# Designing a minibinder against a bacterial ankyrin repeat protein

The target was an ankyrin repeat domain-containing protein from *Dickeya fangzhongdai*.

Target sequence: MRENNSDEFISWLVFNASYSESKDYIVGIDINRVNSEGKNALFYADYDKSKLLIECGIDVNKVDIDGNNALYRANYDKALLLIKNGINVNQINRDGENALFVSDYRTSVLLIEYGVNINQVDVYGRNSLFSCDHKKGMFLIEKGIDTKQKNILFGEMALDVFYYKSKCEIF

Starting binder sequence: DDEEDDESDESRVERMREDVQEIKALLRKIRQGEGSEESIERIVEIVKNSGSSKLKDRVVKVAEKMNNEPAKELLRALDEI

Structure prediction before any mutation:
Amino acid sequence: MRENNSDEFISWLVFNASYSESKDYIVGIDINRVNSEGKNALFYADYDKSKLLIECGIDVNKVDIDGNNALYRANYDKALLLIKNGINVNQINRDGENALFVSDYRTSVLLIEYGVNINQVDVYGRNSLFSCDHKKGMFLIEKGIDTKQKNILFGEMALDVFYYKSKCEIF
Amino acid sequence: DDEEDDESDESRVERMREDVQEIKALLRKIRQGEGSEESIERIVEIVKNSGSSKLKDRVVKVAEKMNNEPAKELLRALDEI
């Protein structure tokens, strides 16, 4: 049953099996199986299971069909684990984004510490200042993000878009 | 042979960015009332070939701010895809 459907296998391994069951079972299987989205178990695993998967040789740098690696949705603790184990901090997805585009404030601090390109520009001419909350945006400005970066279709500067969104969030 | 060249992520992103720049130039023509059926067809072709609903939505938003017949034609054509 588990061997016949990679989606069900990944779900069981990540969410249902106990840590002890996972440790024993992983030894005899191909942990690098991917689901229909091109994701291996590392994309879904919490910190503890991610550590186990890495120790058992999962492909840390697997890229899904959207061009994301596991770093794109990782919380702070998982992101640090992935970085220490050689994940590509500057993976670029199909929209031209790196993980900084989608990270929360705390994880963004970590990503910059480990060398993410703060001025990565997506296919629309936007850097991460265009789509961040107030706290993250103030941090990015402090770290020297290009505030004058213009998006292609509207010709808006990153700082102006950020400032507008910050006023809306405040009010 | 249906080879997607072993194109880097950076190269693919740059190609898509160039497509977005081309759309901008064509939209400028449409805004000025100089848009042709050829300009509209080219924008629709790029959006369709991208397979990106996000790109389509962004182009629609730009065209909706125009108040001329070529922009309305573009909107109708985009709605069909």
């Amino acid at each position: 049953m588990r061997e016949n459907n990679s989606d069900e296998f990944i779900s069981w391994l990540v969410f249902n099996a106990s840590y002890s069951e996972s440790k024993d079972y992983i030894v005899g299987i191909d942990i690098n199986r991917v689901n229909s989205e091109g994701k291996n178990a590392l994309f879904y695993a919490d910190y503890d299971k991610s550590k186990l998967l890495i120790e058992c040789g999962i492909d840390v740098n697997k890229v899904d069909i959207d061009g994301n690696n596991a770093l794109y949705r990782a919380n702070y603790d998982k992101a640090l684990l992935l970085i220490k184990n050689g994940i590509n901090v500057n993976q670029i997805n199909r929209d031209g984004e790196n993980a900084l585009f989608v990270s929360d404030y705390r994880t963004s601090v970590l990503l910059i510490e480990y060398g993410v390109n703060i001025n990565q520009v997506d296919v629309y001419g936007r850097n991460s200042l265009f789509s961040c909350d107030h706290k993250k945006g103030m941090f990015l400005i402090e770290k020297g993000i290009d505030t004058k970066q213009k998006n292609i279709l509207f010709g808006e500067m990153a700082l102006d878009v950020f400032y507008y969104k910050s006023k809306c969030e405040i009010f | 042979d249906d080879e997607e060249d072993d194109e880097s992520d950076e190269s693919r992103v740059e190609r898509m960015r160039e497509d977005v720049q081309e759309i901008k130039a064509l939209l400028r023509k449409i805004r000025q009332g100089e848009g042709s059926e050829e300009s509209i067809e080219r924008i629709v072709e790029i959006v369709k070939n991208s397979g990106s609903s996000k790109l389509k939505d962004r182009v629609v938003k730009v065209a909706e701010k125009m108040n001329n017949e070529p922009a309305k034609e573009l909107l109708r054509a985009l709605d069909e895809i």

All structures and binding outcomes described here were predicted by a computer model, not measured.

## 1. Mutant R12Y

The model predicted that R12Y strengthened the interface with the target. Arg12, on helix 1 of the binder, had made no lasting contact, whereas Tyr12 lay against target Arg94. An aromatic ring is a good partner for the flat guanidinium group of arginine, and removing a positive charge probably also made that approach easier.

Binder Asp9 gained a salt bridge to the same arginine, and binder Val13 now touched it too. Elsewhere, binder Val62 picked up target Leu153, while binder Arg17 lost its contact with target Ile152. This mutant became the parent sequence, the design on which further substitutions were made and judged.

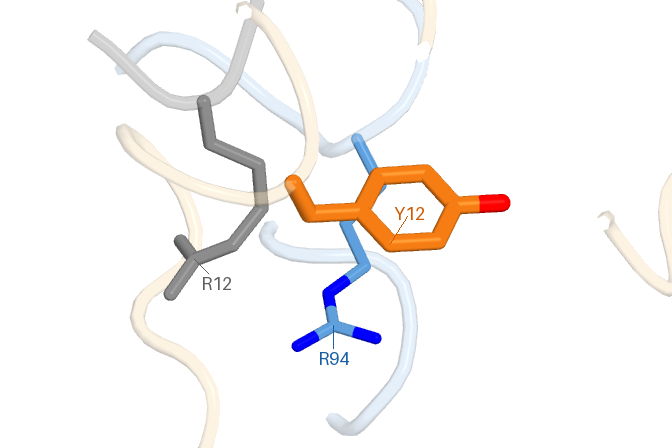
R12Y beside target Arg94, with the old side chain in gray, the new one in orange and the target in blue. Throughout, dashed lines are the polar contacts of just the one model drawn; a bond that most other predictions lack is treated as absent in the text.

## 2. Mutant D9Y/K61R

With D9Y/K61R, predicted affinity fell far below that of the parent sequence. On binder helix 1, Tyr9 touched target Val63, Gly67 and Arg94, but gave up the salt bridge that Asp9 had made. On helix 3, Arg61 rested against target Phe154, which Lys61 had only grazed. Binder Val62 lost target Leu153, and binder Lys65 lost target Phe154. The new packing apparently did not repay these losses, though the cost could not be divided between the substitutions. Neither was kept.

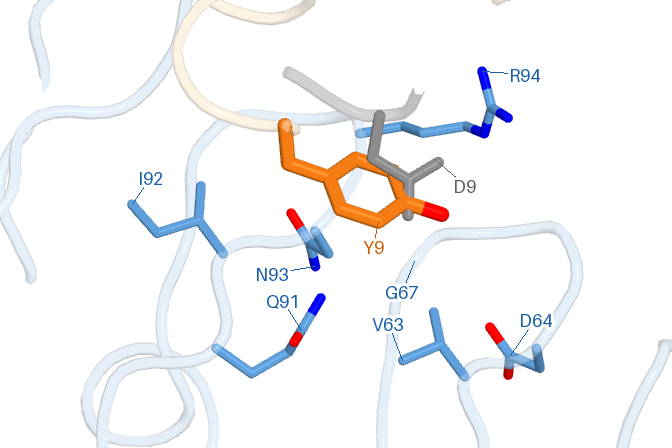
D9Y among target residues including Val63, Gly67 and Arg94.

## 3. Mutant K61I

The modelled interaction between the target and the K61I mutant suffered greatly, and the substitution was dropped. Binder Ile61 made fuller contact with target Phe154 than the lysine had, a reasonable pairing of nonpolar groups. However, binder Lys65 again lost that ring, and binder Arg17 lost a hydrogen bond to the backbone of target Asp122. Both replacements at position 61 thus gained Phe154 as Lys65 lost it, suggesting that a new contact can displace a more useful one.

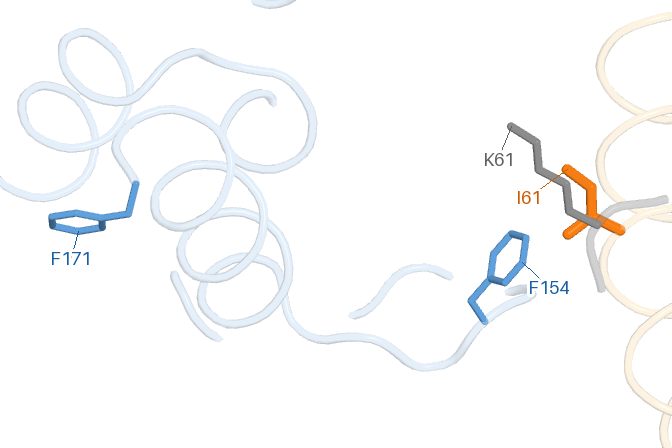
K61I with target Phe154 and Phe171.

## 4. Mutant D9P

According to the model, D9P severely weakened the interface. Binder Pro9 only brushed target Ile92 and could not replace the salt bridge to target Arg94. Two other contacts that had arrived with R12Y also vanished: binder Val13 with target Arg94, and binder Val62 with target Leu153. Proline lacks both a charge and a backbone amide hydrogen, so it may have altered the start of helix 1 as well as removing the ion pair. The parent sequence kept Asp9.

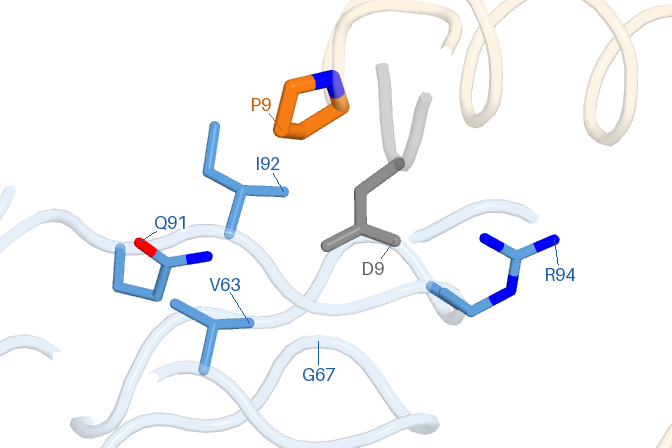
D9P near target residues including Ile92 and Arg94.

## 5. Mutant K54E

For K54E, computed affinity was sharply diminished relative to the parent sequence. Lys54, on binder helix 3, had lain against target Asp95 and formed a salt bridge with it. With glutamate there, the model could not place the binder reliably, so there were no new contacts to interpret. The likely cause was repulsion, since the reversal pointed a carboxylate at a target loop carrying both Asp95 and Glu97. The substitution was rejected.

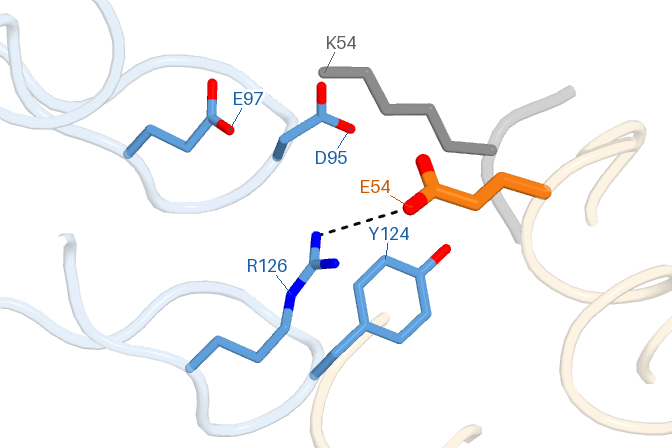
K54E with target Asp95, Glu97, Tyr124 and Arg126.

## 6. Mutant I23F/K61Q

The predicted interaction of the I23F/K61Q mutant with the target deteriorated badly, and no dependable bound arrangement emerged. In the parent sequence, Ile23 on helix 1 had lightly touched target Leu153, as Lys61 had target Phe154. A bulky phenylalanine may have crowded the binder's helices, but the other mutants that replaced Lys61 had also fared poorly. Such faint contacts did not explain the size of the loss. Both substitutions were discarded.

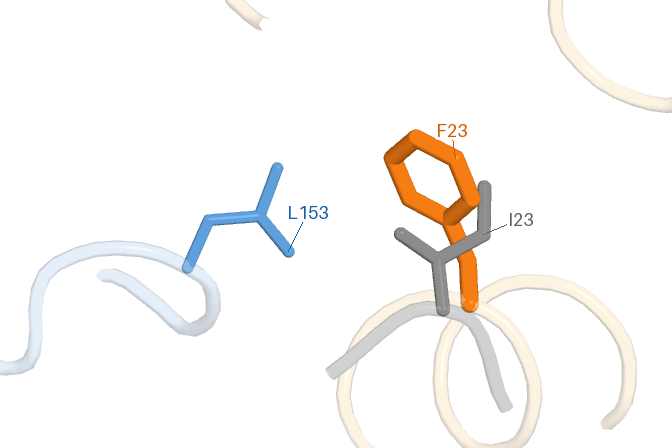
I23F near target Leu153, with the mutant superimposed on the pose of the parent sequence.

## 7. Mutant L55Y

The model indicated that L55Y greatly weakened the interface. Leu55, on binder helix 3, had engaged target Tyr124 through both packing and a backbone hydrogen bond. The tyrosine mutant had no well-defined position on the target. Although two aromatic rings can pair favorably, this site may have had room for leucine but not for a longer, rigid side chain with a polar tip. Leu55 stayed.

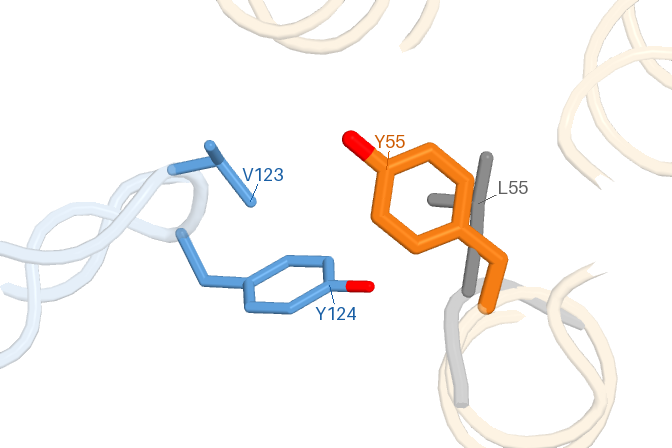
L55Y beside target Val123 and Tyr124, with the mutant overlaid on the pose of the parent sequence.

## 8. Mutant K54V/R58K

K54V/R58K left predicted affinity far lower than in the parent sequence, and was not carried forward. Binder Lys54 had paired with target Asp95, while binder Arg58 had lain against target Tyr124 and Arg126. The mutant docked differently, with Val54 against target Tyr164 and Lys165, and Lys58 against target Cys168. Together with K54E, this suggested that the positive charge at position 54 helped hold the binder at its original site, although R58K may have contributed to the move.

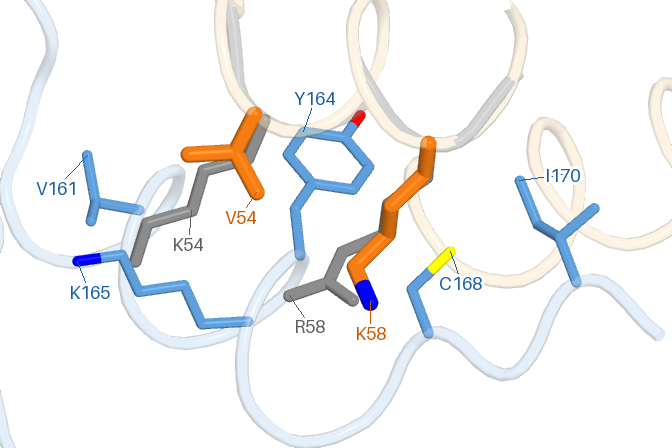
K54V/R58K near target residues including Tyr164, Lys165 and Cys168, with the previous binder superimposed on the new pose.

## 9. Mutant K65M

The computed interaction between the target and the K65M mutant suffered. Both lysine and methionine at this position on binder helix 3 lay against target Phe154, so the contacts alone did not account for the difference. Methionine preserves a long, flexible chain but lacks the charge, which may have been useful near an aromatic ring and the acidic target residue Glu156. Lys65 was retained.

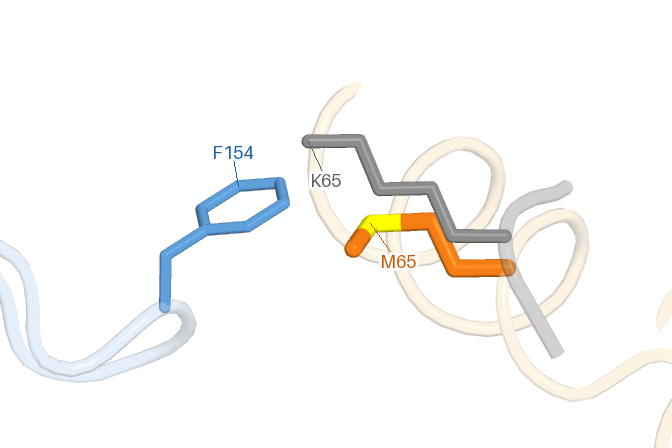
K65M beside target Phe154.

## 10. Mutant R31L/V62W

In the model, R31L/V62W weakened the interface drastically, leaving the binder's placement uncertain. Arg31, on binder helix 1, had made no persistent contact, whereas Val62 on helix 3 had nestled against target Leu153 and Phe154. Tryptophan is also hydrophobic but much larger, so overfilling this site was a plausible explanation. An effect of Leu31 on the binder's own fold could not be excluded. The parent sequence was unchanged.

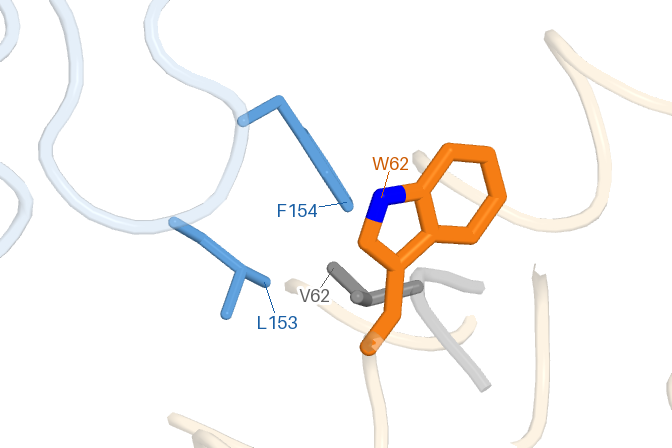
V62W with target Leu153 and Phe154.

## 11. Mutant R17K/R58E

With R17K/R58E, predicted affinity improved over the parent sequence. Binder Arg58 had held its positive charge close to that of target Arg126. Glu58 formed a salt bridge with that arginine instead, while preserving the contact with target Tyr124. On binder helix 1, Lys17 still touched target Val123 but lacked the hydrogen bonds that Arg17 had made to the backbone of target Val121 and Asp122.

Turning repulsion into attraction was the more obvious source of the gain, but neither substitution was tested alone. Both joined R12Y in the parent sequence.

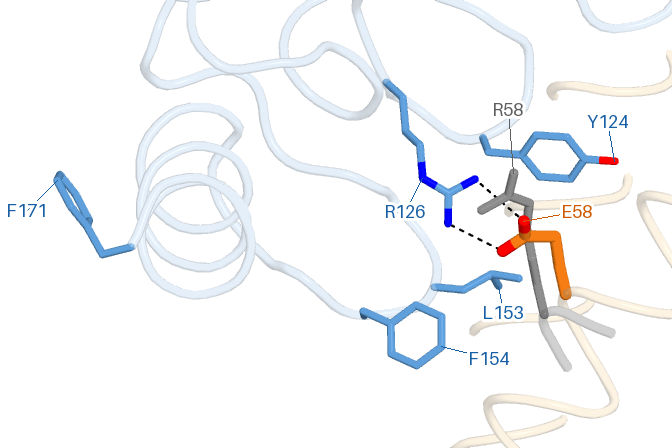
R58E among target residues including Tyr124 and Arg126.

## 12. Mutant D9P/E10Q

The interaction between the target and the D9P/E10Q mutant was predicted to suffer. As before, binder Pro9 merely skimmed target Ile92, and the packing and salt bridge between Asp9 and target Arg94 were gone. At binder position 10, neither glutamate nor glutamine held a stable contact. The decline was milder than for D9P alone, but the parent sequence had changed in between, so this did not demonstrate a rescue by Gln10. The pair was set aside.

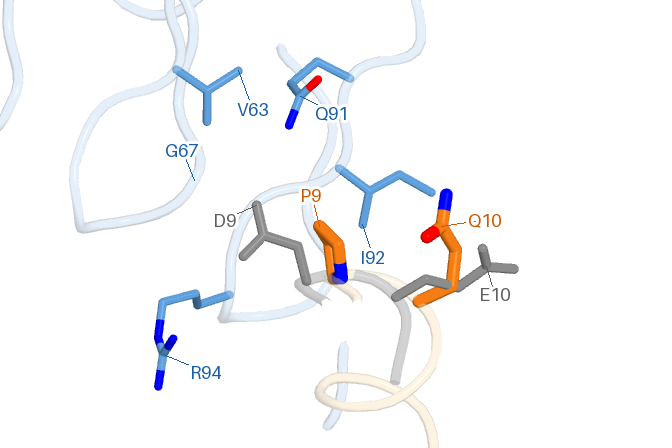
D9P/E10Q near target residues including Ile92 and Arg94.

## 13. Mutant D9P/V20T

The model predicted that D9P/V20T greatly weakened the interface, and it found no convincing way to dock the mutant. Besides removing the partner of target Arg94, this pair altered binder Val20, which had sat on helix 1 among target Tyr124, Ile152 and Leu153. Threonine has nearly the shape of valine but replaces a methyl group with a hydroxyl, which is costly to bury without a hydrogen-bond partner. That may have added to the penalty already seen for D9P. Neither substitution was adopted.

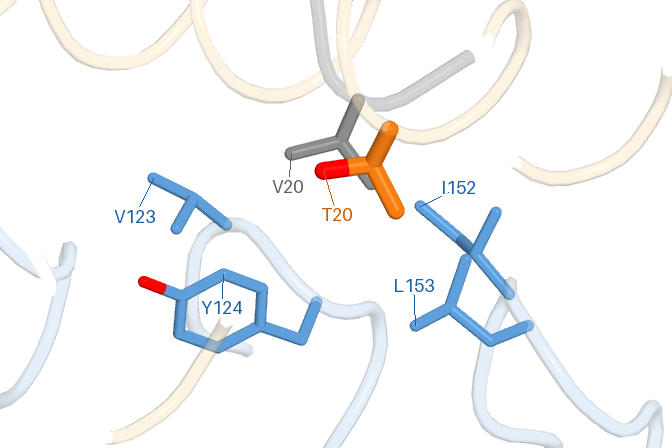
V20T with target Val123, Tyr124, Ile152 and Leu153.

## 14. Mutant M16I/V20T

For M16I/V20T, expected affinity dropped steeply from that of the parent sequence, again without a trustworthy complex. Met16, on binder helix 1, had rested on target Val123, and a shorter, β-branched isoleucine might not have reproduced that fit. Thr20 once more put a polar group where valine had met a nonpolar patch. Both mutants containing V20T fared very poorly, which cast suspicion on it without isolating its effect. The binder kept Met16 and Val20.

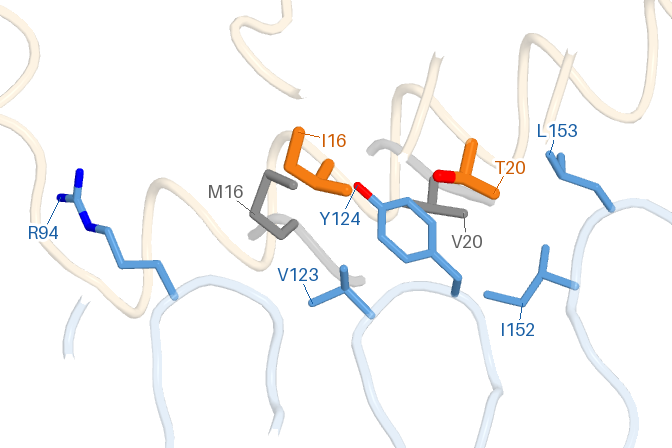
M16I/V20T with target Arg94, Val123, Tyr124, Ile152 and Leu153.

## 15. Mutant L27K/E58Q

The modelled interaction of the L27K/E58Q mutant with the target suffered heavily, and its binding geometry was unresolved. Neutral glutamine could not preserve the salt bridge between binder Glu58 and target Arg126. Leu27, on binder helix 1, had made only glancing contact with target Leu153, but lysine there may have brought charge too near that nonpolar residue or disturbed the binder's core. Either substitution could have been responsible, and both were rejected.

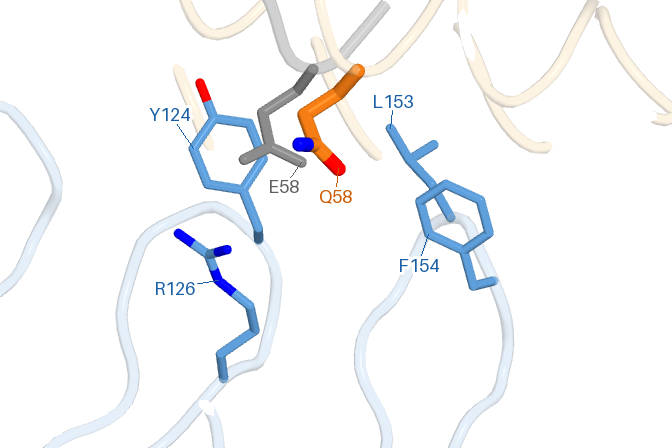
E58Q with target Tyr124, Arg126, Leu153 and Phe154.

## 16. Mutant N49D/L75A

According to the model, N49D/L75A strengthened the interface. Binder positions 49, on helix 2, and 75, on helix 4, made no sustained contact with the target before or after, so the contacts did not explain the gain. An indirect effect on helix packing or overall charge was possible. Both substitutions were kept.

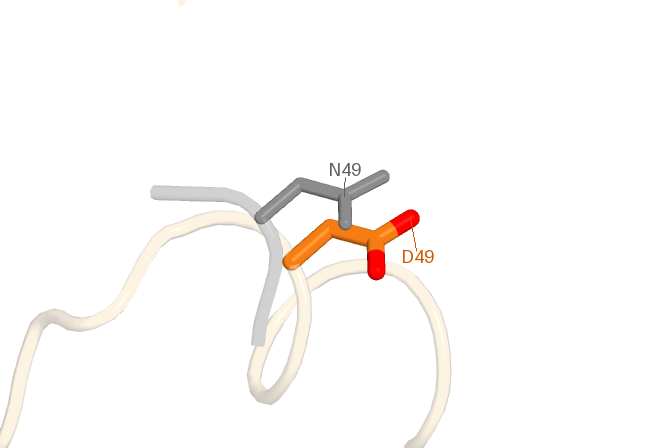
N49D, with no target residue near enough to be shown.

## The final design and what the target wants

The best design overall carried R12Y/R17K/N49D/R58E/L75A. It was predicted to bind far better than the starting binder, and the model was confident of its interface.

Final binder sequence: DDEEDDESDESYVERMKEDVQEIKALLRKIRQGEGSEESIERIVEIVKDSGSSKLKDEVVKVAEKMNNEPAKELARALDEI

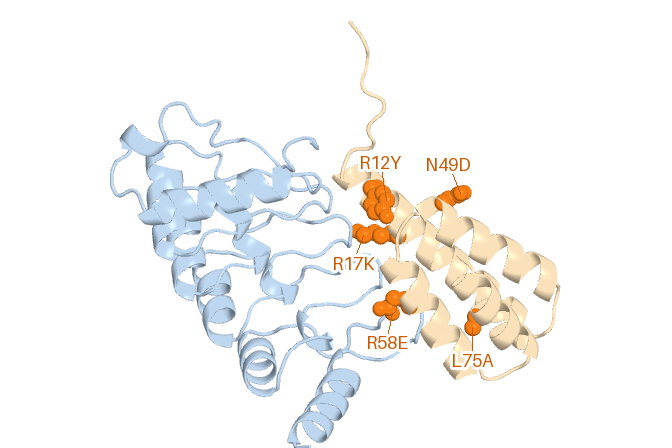
The whole final complex, with the target in pale blue, the binder in pale orange and the side chains that differ from the start as orange spheres.

The predictions favored a binder that laid helices 1 and 3 across the target's loops, with closely fitting nonpolar side chains at the center. Binder Val13 and Met16 covered target Val123, and binder Val20 met target Tyr124, Ile152 and Leu153. Binder Ile23 and Val62 also touched Leu153, with Val62 reaching target Phe154, and binder Leu55 made a backbone hydrogen bond with target Tyr124.

Around this center, the predictions favored complementary charges. Acidic side chains at binder positions 9 and 58 paired with target Arg94 and Arg126, respectively, and an aromatic ring at position 12 gave Arg94 a further partner. Binder Lys54 bridged to target Asp95 and Glu97, while binder Lys65 lay on target Phe154 and, in the final complex, paired with target Glu156.

The predictions argued against removing or reversing those charges, and against replacing binder Lys61, even when packing on target Phe154 increased. They also disfavored a large aromatic residue at binder position 55. Extra bulk at positions 23 and 62 and polarity at position 20 looked unfavorable too, although that evidence came only from double mutants.